Reading an Antibody Interface with a DUF1843 Protein

The binder covers a mostly helical surface of a DUF1843 domain-containing protein from a Verrucomicrobiales bacterium. Leucines and methionines form a nonpolar patch there, bordered by a short loop and several charged side chains. The binder is an antibody Fv. Its structures and all effects on binding are a prediction model's presumably reasonable guesses, and none is measured.

Target sequence: MTDSEQAALTGALQQLGVPANKAHDMAAQLDKRAHQLAEQDGRTHQDALLHLLQLMKTAHDERQQS

Starting design: VH: QVQLVQSGAEVKKPGSSVKVSCKASGYTLNFYTIEWVRQAPGQGLEWMGIIVPVWGTTDYNQRFKGRVTITADESTSTAYMELSSLRSEDTAVYYCARSDQFDDPALDLWGQGTLVTVSS VL: DIVMTQTPLSLSVTPGQPASISCRSSQSLVNKYGINRLHWYLQKPGQSPQLLIYEASNRFSGVPDRFSGSGSGTDFTLKISRVEAEDVGVYYCMQNLHGLSTFGQGTKLEIK

Structure prediction before any mutation:
């Protein structure tokens, strides 16, 4: 992942509510997980990444309803 | 090999505090929750609380009335559970366990447990 | 608080015979996506709990196919088609709807 791509993903994570001090490392790990998922499912890396971001946000929102 | 390794057994007096560690090896803490579950001798499992490191959030079982604090240190891949104002009924095995934050389905990996004995 | 009730609390089974454990919740465990937030664990003697079934009916990796889960909403069942000696221990259902989890009381399974 390029520095530019990591900065963009880091920013997207912060917009979803991930604390700034965690977003950079999470972006790197999320990119790695997205490559694995794309390979397994035969989808593009971009599609895998969006899917993981949606799952992450959904799980977070479910916890906040308690 | 992926595992959660907990700190060793402790003997404590009533009124004191205990802090149990849970070190993750073979995986990155950021993709998972860490949850704490205890089991008194001969009793069932009791959920204590959760930390979700990526969101920086914790939630606790209200039955502990603010006596439990869960923290995580991502740099050492270690989570901690501290229980204060210990009573004899806090004698239990304390487990850490994880769940995948993306699916959040279930506790798929458990630590070996830490016996905490509270005696006067 | 969501209360989880297991029946029976104790079960003694002849090897090779089926076993069935019930778990009932005080409110529906279906989230807004239609997923049952109900899971089953086995704690073998002297061991940490281990995951068997997640989201009511999905067998966790490495779990023998003689274990199956079913049910939806408030009523759930764990079945063992043919009980084996290594199946002894205490079975727990657990809910994690909304992130505040609770366990059932446990069902102790013994071999006759």

Numbering is sequential along each chain, without an antibody numbering scheme. Each mutant is built from and compared with the reference, the best design so far.

Q: What does heavy-chain F102L, in CDR-H3, do to the starting design?

A: It ranks higher and becomes the reference. Phenylalanine lies against target L30, L52, L55 and M56, while leucine trades the L55 contact for R33. Heavy-chain F31 also reaches target M56, and light-chain L100 leaves target S66. The smaller nonpolar side chain may let neighboring loops settle onto the patch.

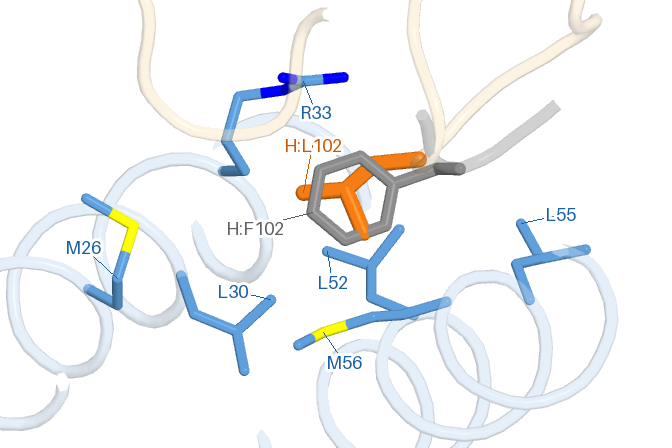
Heavy-chain F102L near target L30, R33, L52 and M56, with the old side chain gray, the new one orange and the target blue. The close-ups each come from a single predicted structure, whose polar contacts are dashed; some don't hold up in repeat predictions, and the text doesn't count them.

Q: How does heavy-chain V54I, in CDR-H2, fare?

A: Predicted affinity is far lower. Valine touches target V18, M26 and M56, and isoleucine loses M56 despite being larger. This suggests that shape matters here as well as nonpolar character.

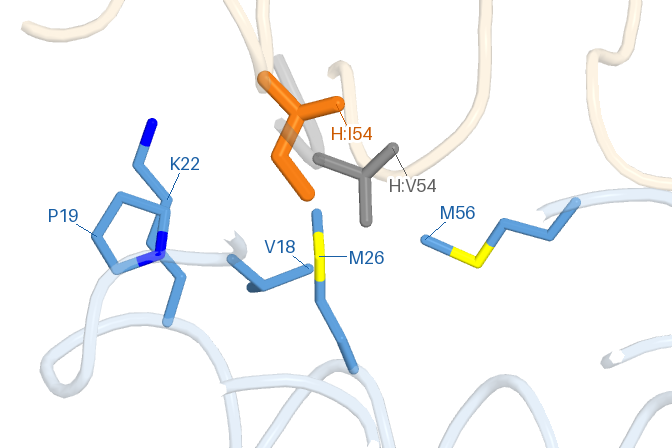
Heavy-chain V54I beside target V18, M26 and M56.

Q: What about heavy-chain V52R, in CDR-H2, with heavy-chain L102G?

A: The pair ranks far lower, with no reliable placement on the target. In the reference, the valine meets target R63 and the leucine sits on the nonpolar patch. Glycine removes that side chain and arginine brings like charges together, but their effects cannot be separated here.

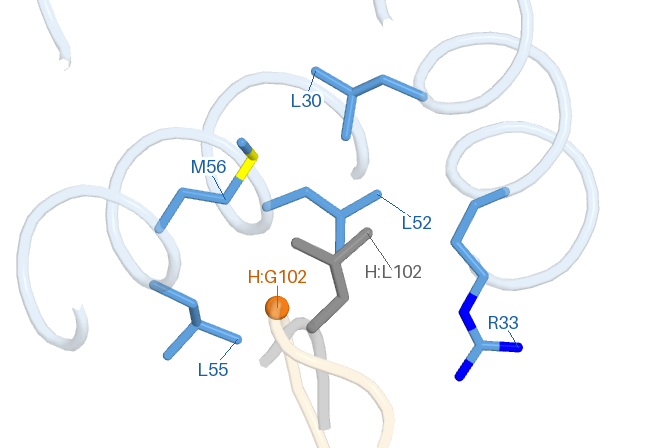
Heavy-chain L102G with target L30, R33, L52 and M56.

Q: What follows from heavy-chain F31Y, in CDR-H1?

A: It is computed to be strongly unfavorable, and the bound arrangement becomes uncertain. Phenylalanine rests among target M26, Q29, L30 and M56. Tyrosine adds only a hydroxyl, which is probably costly to bury in such oily surroundings.

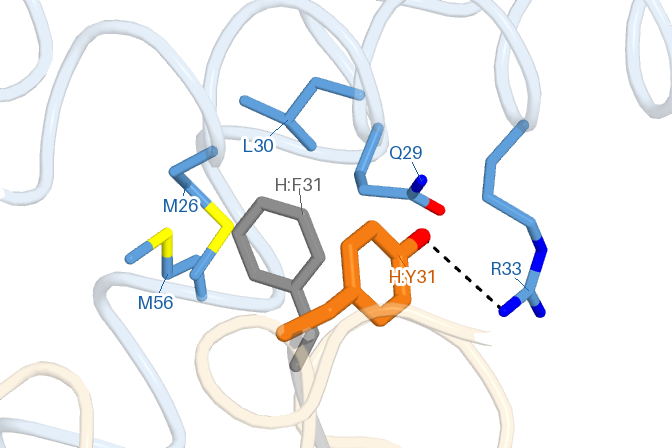
Heavy-chain F31Y among target M26, Q29, L30 and M56.

Q: And heavy-chain F31I together with light-chain L100W, in CDR-L3?

A: This mutant ranks far lower and has no dependable pose. The light-chain leucine has no steady target contact, so losing the heavy-chain ring from the patch is a plausible cause, though the bulky tryptophan may also interfere.

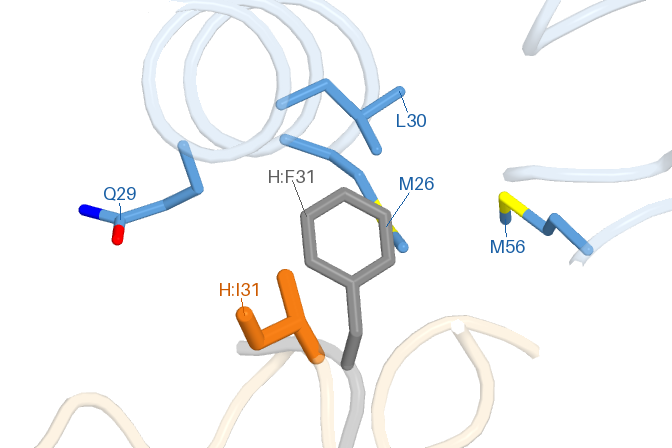
Heavy-chain F31I with target M26, Q29, L30 and M56.

Q: Where does heavy-chain W55L, in CDR-H2, rank when paired with light-chain Y33H, in CDR-L1?

A: Far below the reference, with no convincing complex. The tryptophan spans target L16, G17, V18, M56 and H60, and the tyrosine leans on target T58. Both replacements are smaller and presumably cover less surface.

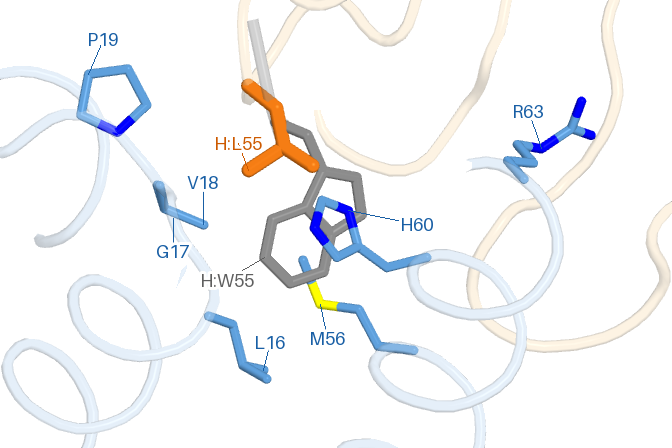
Heavy-chain W55L near target L16, G17, V18, M56 and H60.

Q: What happens with heavy-chain V54M and W55Q?

A: Predicted affinity drops sharply, and the pose is unresolved. The original neighbors both touch target V18 and M56. Flexible methionine and polar glutamine probably cannot reproduce the shape of a compact valine beside a broad ring.

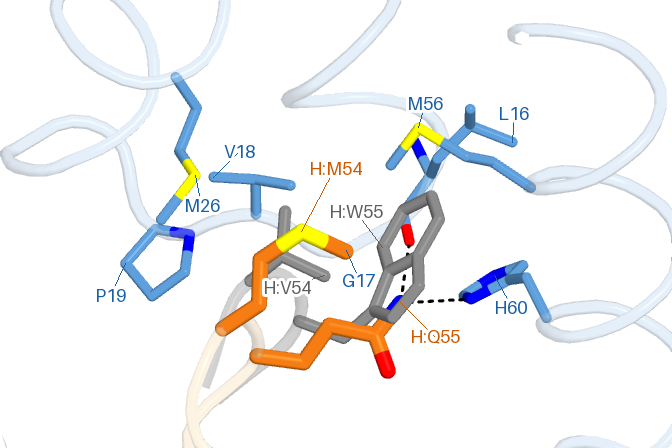
Heavy-chain V54M and W55Q with target V18, M26, M56 and H60.

Q: How do heavy-chain N30L, in CDR-H1, and light-chain R37H, in CDR-L1, compare with the reference?

A: Together they are predicted to be very harmful, leaving no trustworthy pose. In the reference, the asparagine touches target Q29 and the arginine forms a salt bridge with target E62. Histidine, shorter and mostly neutral, is unlikely to keep that bridge, which may explain part of the loss.

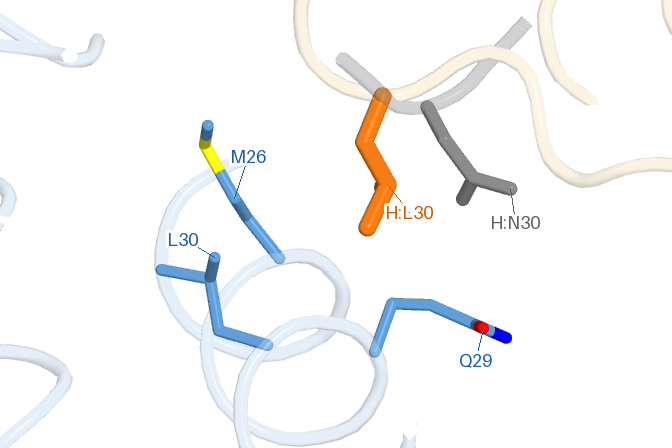
Heavy-chain N30L beside target M26, Q29 and L30.

Q: What is the effect of heavy-chain P105Y, in CDR-H3?

A: It is computed to be favorable and is carried forward. Proline makes no steady contact, whereas tyrosine lies against target A59 and hydrogen-bonds to the backbone of target L55. Light-chain L97 also meets target E62. These gains apparently outweigh heavy-chain N30 leaving target Q29 and heavy-chain V54 leaving target V18.

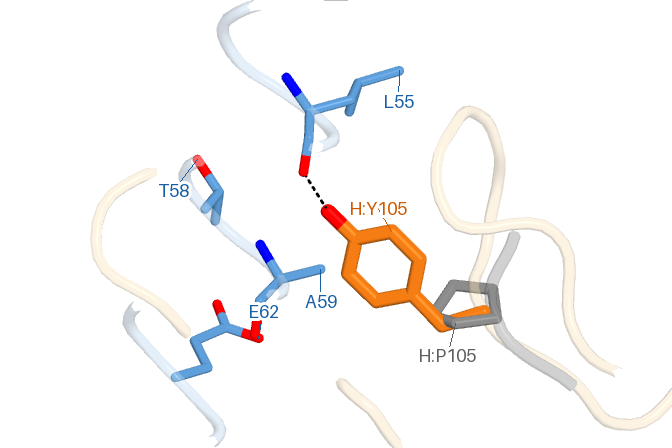
Heavy-chain P105Y near target L55, T58, A59 and E62.

Q: What comes of light-chain Y33N and L97N, in CDR-L1 and CDR-L3?

A: The mutant ranks far lower and cannot be placed with confidence. In the reference, the tyrosine hydrogen-bonds to target Q54 and lies along Q54 and T58, while the leucine touches target E62. Small polar asparagines may give this helix too little support.

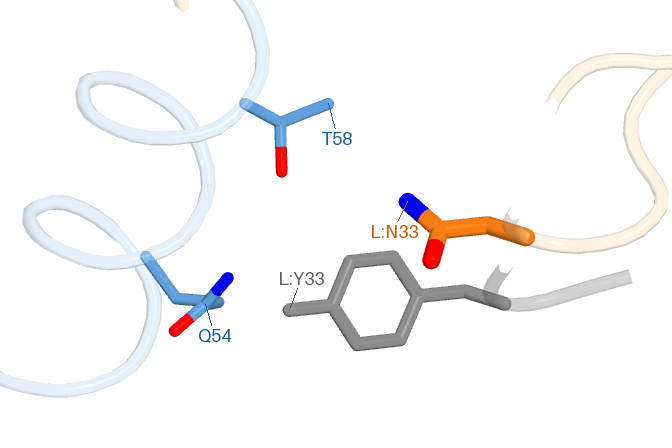
Light-chain Y33N with target Q54 and T58.

Q: How does a different ring, heavy-chain Y105H, perform?

A: Its predicted affinity is much lower. Histidine still touches target A59 but lacks the hydrogen bond to target L55, presumably because its reach is shorter. Heavy-chain I50 loses target R63, light-chain L97 loses target E62, and heavy-chain N30 shifts from target M26 to Q29, so the cost may be spread across the interface.

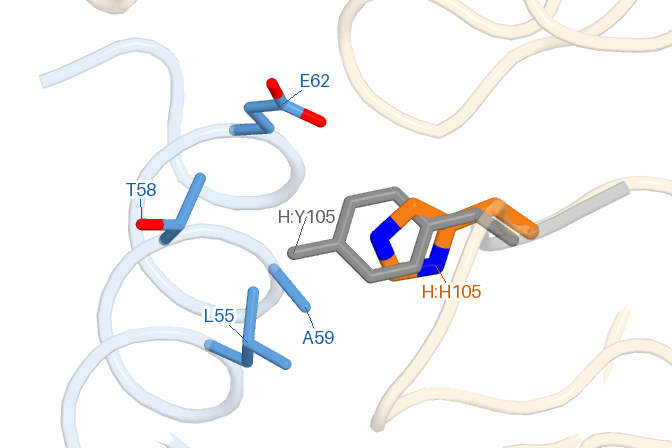
Heavy-chain Y105H near target L55 and A59.

Q: What if heavy-chain V52R is combined with heavy-chain Q101I, in CDR-H3?

A: The pair is predicted to be helpful, and both edits enter the reference. Isoleucine gives up glutamine's hydrogen bond to target R63 and meets target M56, which heavy-chain L102 releases. Arginine replaces valine's contact with target R63 by a close approach of like charges, normally a cost. Meanwhile heavy-chain W55 gains target A59 and a hydrogen bond to the target L16 backbone. This repacking may compensate, but neither edit can be credited alone.

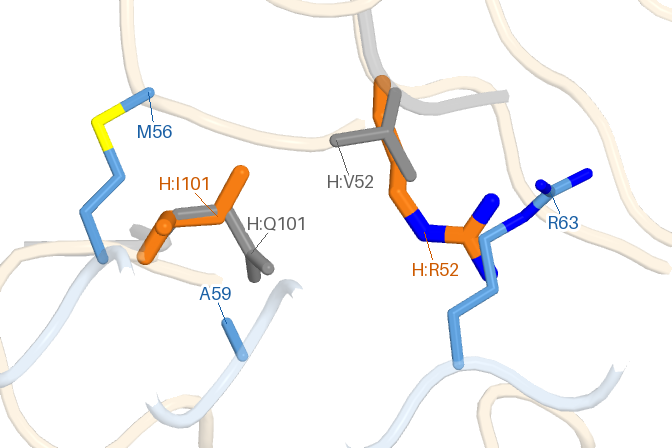
Heavy-chain Q101I and V52R with target M56, A59 and R63.

Q: Where do heavy-chain N30I and R52S lead?

A: To a far lower rank. Isoleucine keeps target M26 and adds Q29, while serine only grazes target R63, ending the like-charge pairing. Target M56 loses heavy-chain W55 and regains heavy-chain L102. These contacts do not readily explain so large a drop.

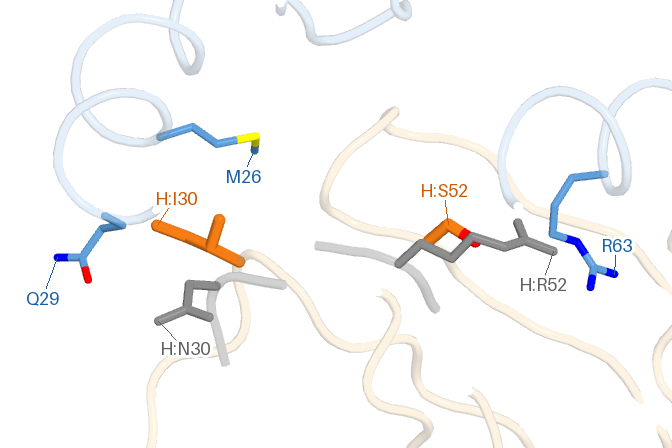
Heavy-chain N30I and R52S with target M26, Q29 and R63.

Q: What about heavy-chain Y105I with light-chain K32N, in CDR-L1?

A: Predicted affinity is lower. Isoleucine loses tyrosine's contact with target A59. The lysine, although near target K57, forms a salt bridge with target D61, whereas asparagine merely brushes target Q65. Either loss could contribute.

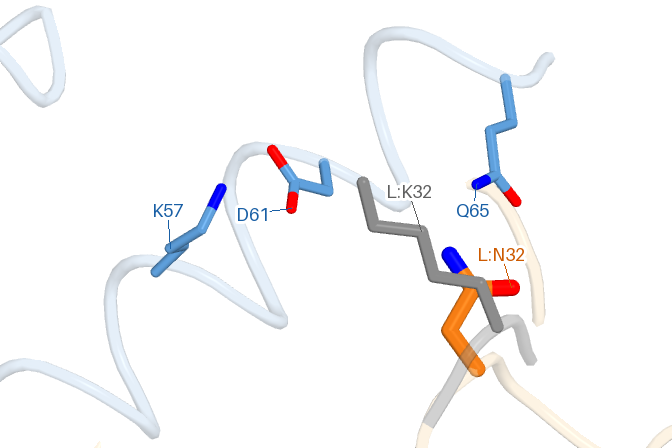
Light-chain K32N near target K57, D61 and Q65.

Q: How does heavy-chain G56E, in CDR-H2, fare alongside heavy-chain Y105A?

A: The pair is predicted to be harmless, ranking about level, and the reference stays. Glycine hardly reaches target K22, but glutamate forms a salt bridge with it and touches target P19. Alanine loses target A59, so a gain and a loss may cancel.

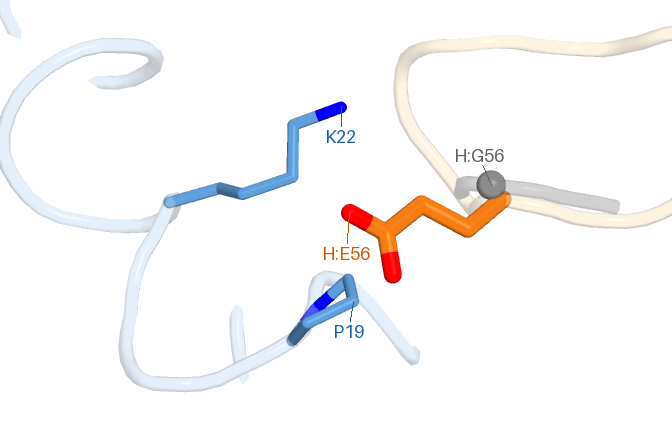
Heavy-chain G56E beside target P19 and K22.

Q: And heavy-chain G56D with light-chain H98R, in CDR-L3?

A: This mutant ranks higher and becomes the reference. Aspartate also touches target P19 and pairs with K22, this time with heavy-chain Y105 retained. Arginine rests against target Q65, replacing histidine's packing and backbone hydrogen bond with target Q64. The salt bridge is a plausible contributor, though it is not tested alone.

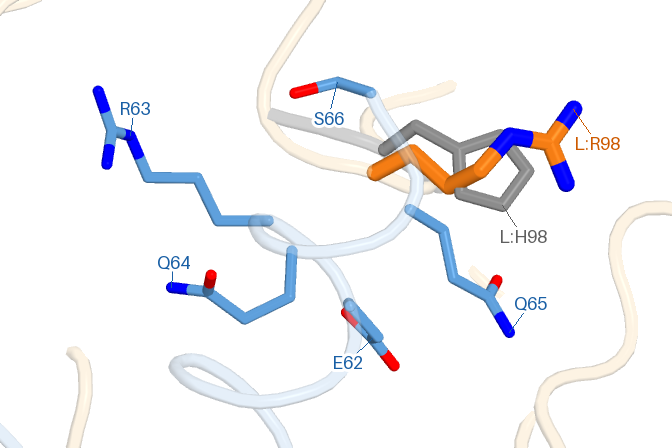
Light-chain H98R near target Q64, Q65 and S66.

Q: What do heavy-chain V54L and W55S do?

A: They are computed to be highly unfavorable, with no reliable pose. In the reference, the valine touches target M26 and the tryptophan links the target's L16 to V18 stretch with M56, A59 and H60. Serine is probably too small to span that surface.

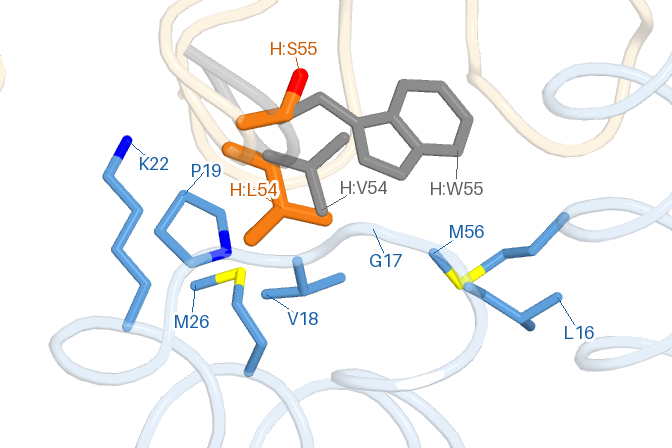
Heavy-chain W55S and V54L, laid onto the reference pose, with target L16, V18, M26 and M56.

Q: How does heavy-chain V54W with heavy-chain Y105I rank?

A: Far lower, and its position on the target is uncertain. Tryptophan may crowd the space valine occupies beside target M26, while isoleucine may again forfeit the contact with target A59.

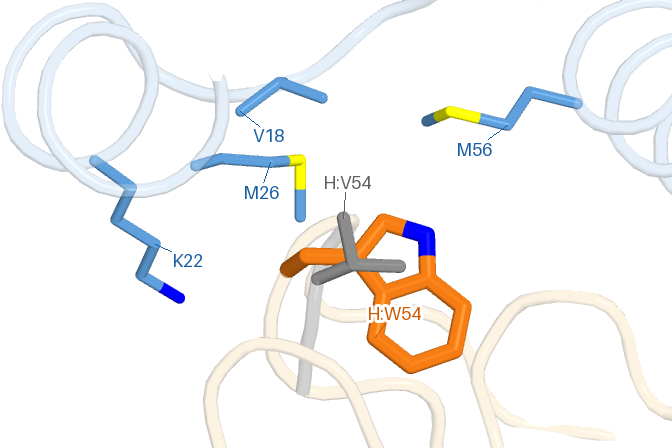
Heavy-chain V54W with target V18, K22, M26 and M56.

The best design of the series carries heavy-chain V52R, G56D, Q101I, F102L and P105Y, plus light-chain H98R. It ranks far above the start, and its interface is predicted with confidence.

Final design: VH: QVQLVQSGAEVKKPGSSVKVSCKASGYTLNFYTIEWVRQAPGQGLEWMGIIRPVWDTTDYNQRFKGRVTITADESTSTAYMELSSLRSEDTAVYYCARSDILDDYALDLWGQGTLVTVSS VL: DIVMTQTPLSLSVTPGQPASISCRSSQSLVNKYGINRLHWYLQKPGQSPQLLIYEASNRFSGVPDRFSGSGSGTDFTLKISRVEAEDVGVYYCMQNLRGLSTFGQGTKLEIK

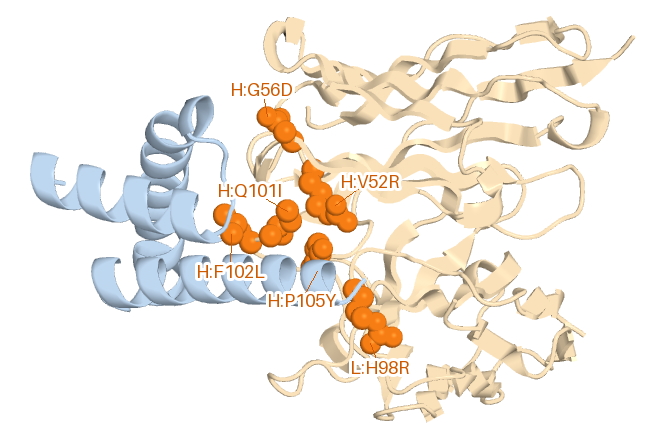
The whole final complex, with the target pale blue, the binder pale orange and the side chains that differ from the start as orange spheres.

Against this target, the predictions favor a closely fitted nonpolar center. Heavy-chain F31, V54 and L102 cover the patch formed by target M26, L30, L52 and M56, and the broad ring of heavy-chain W55 links the loop to the helix bearing target H60. Single edits support phenylalanine over tyrosine at heavy-chain position 31, valine over isoleucine at 54, leucine over phenylalanine at 102, and tyrosine over proline or histidine at 105.

Around that center, the predictions mostly favor complementary charges: heavy-chain D56 and E74 for target K22, heavy-chain D100 for target R33, heavy-chain D59 for target R63, and light-chain K32 and R37 for target D61 and E62. These rest on modelled contacts and paired edits, so they are less certain, and heavy-chain R52 shows that a nearby like charge can be tolerated. The changes to avoid, as computed, are adding polarity at heavy-chain F31, enlarging heavy-chain V54 and, on the evidence of paired edits, shrinking heavy-chain W55 or light-chain Y33, stripping the side chain from heavy-chain L102, or removing the light-chain salt bridges.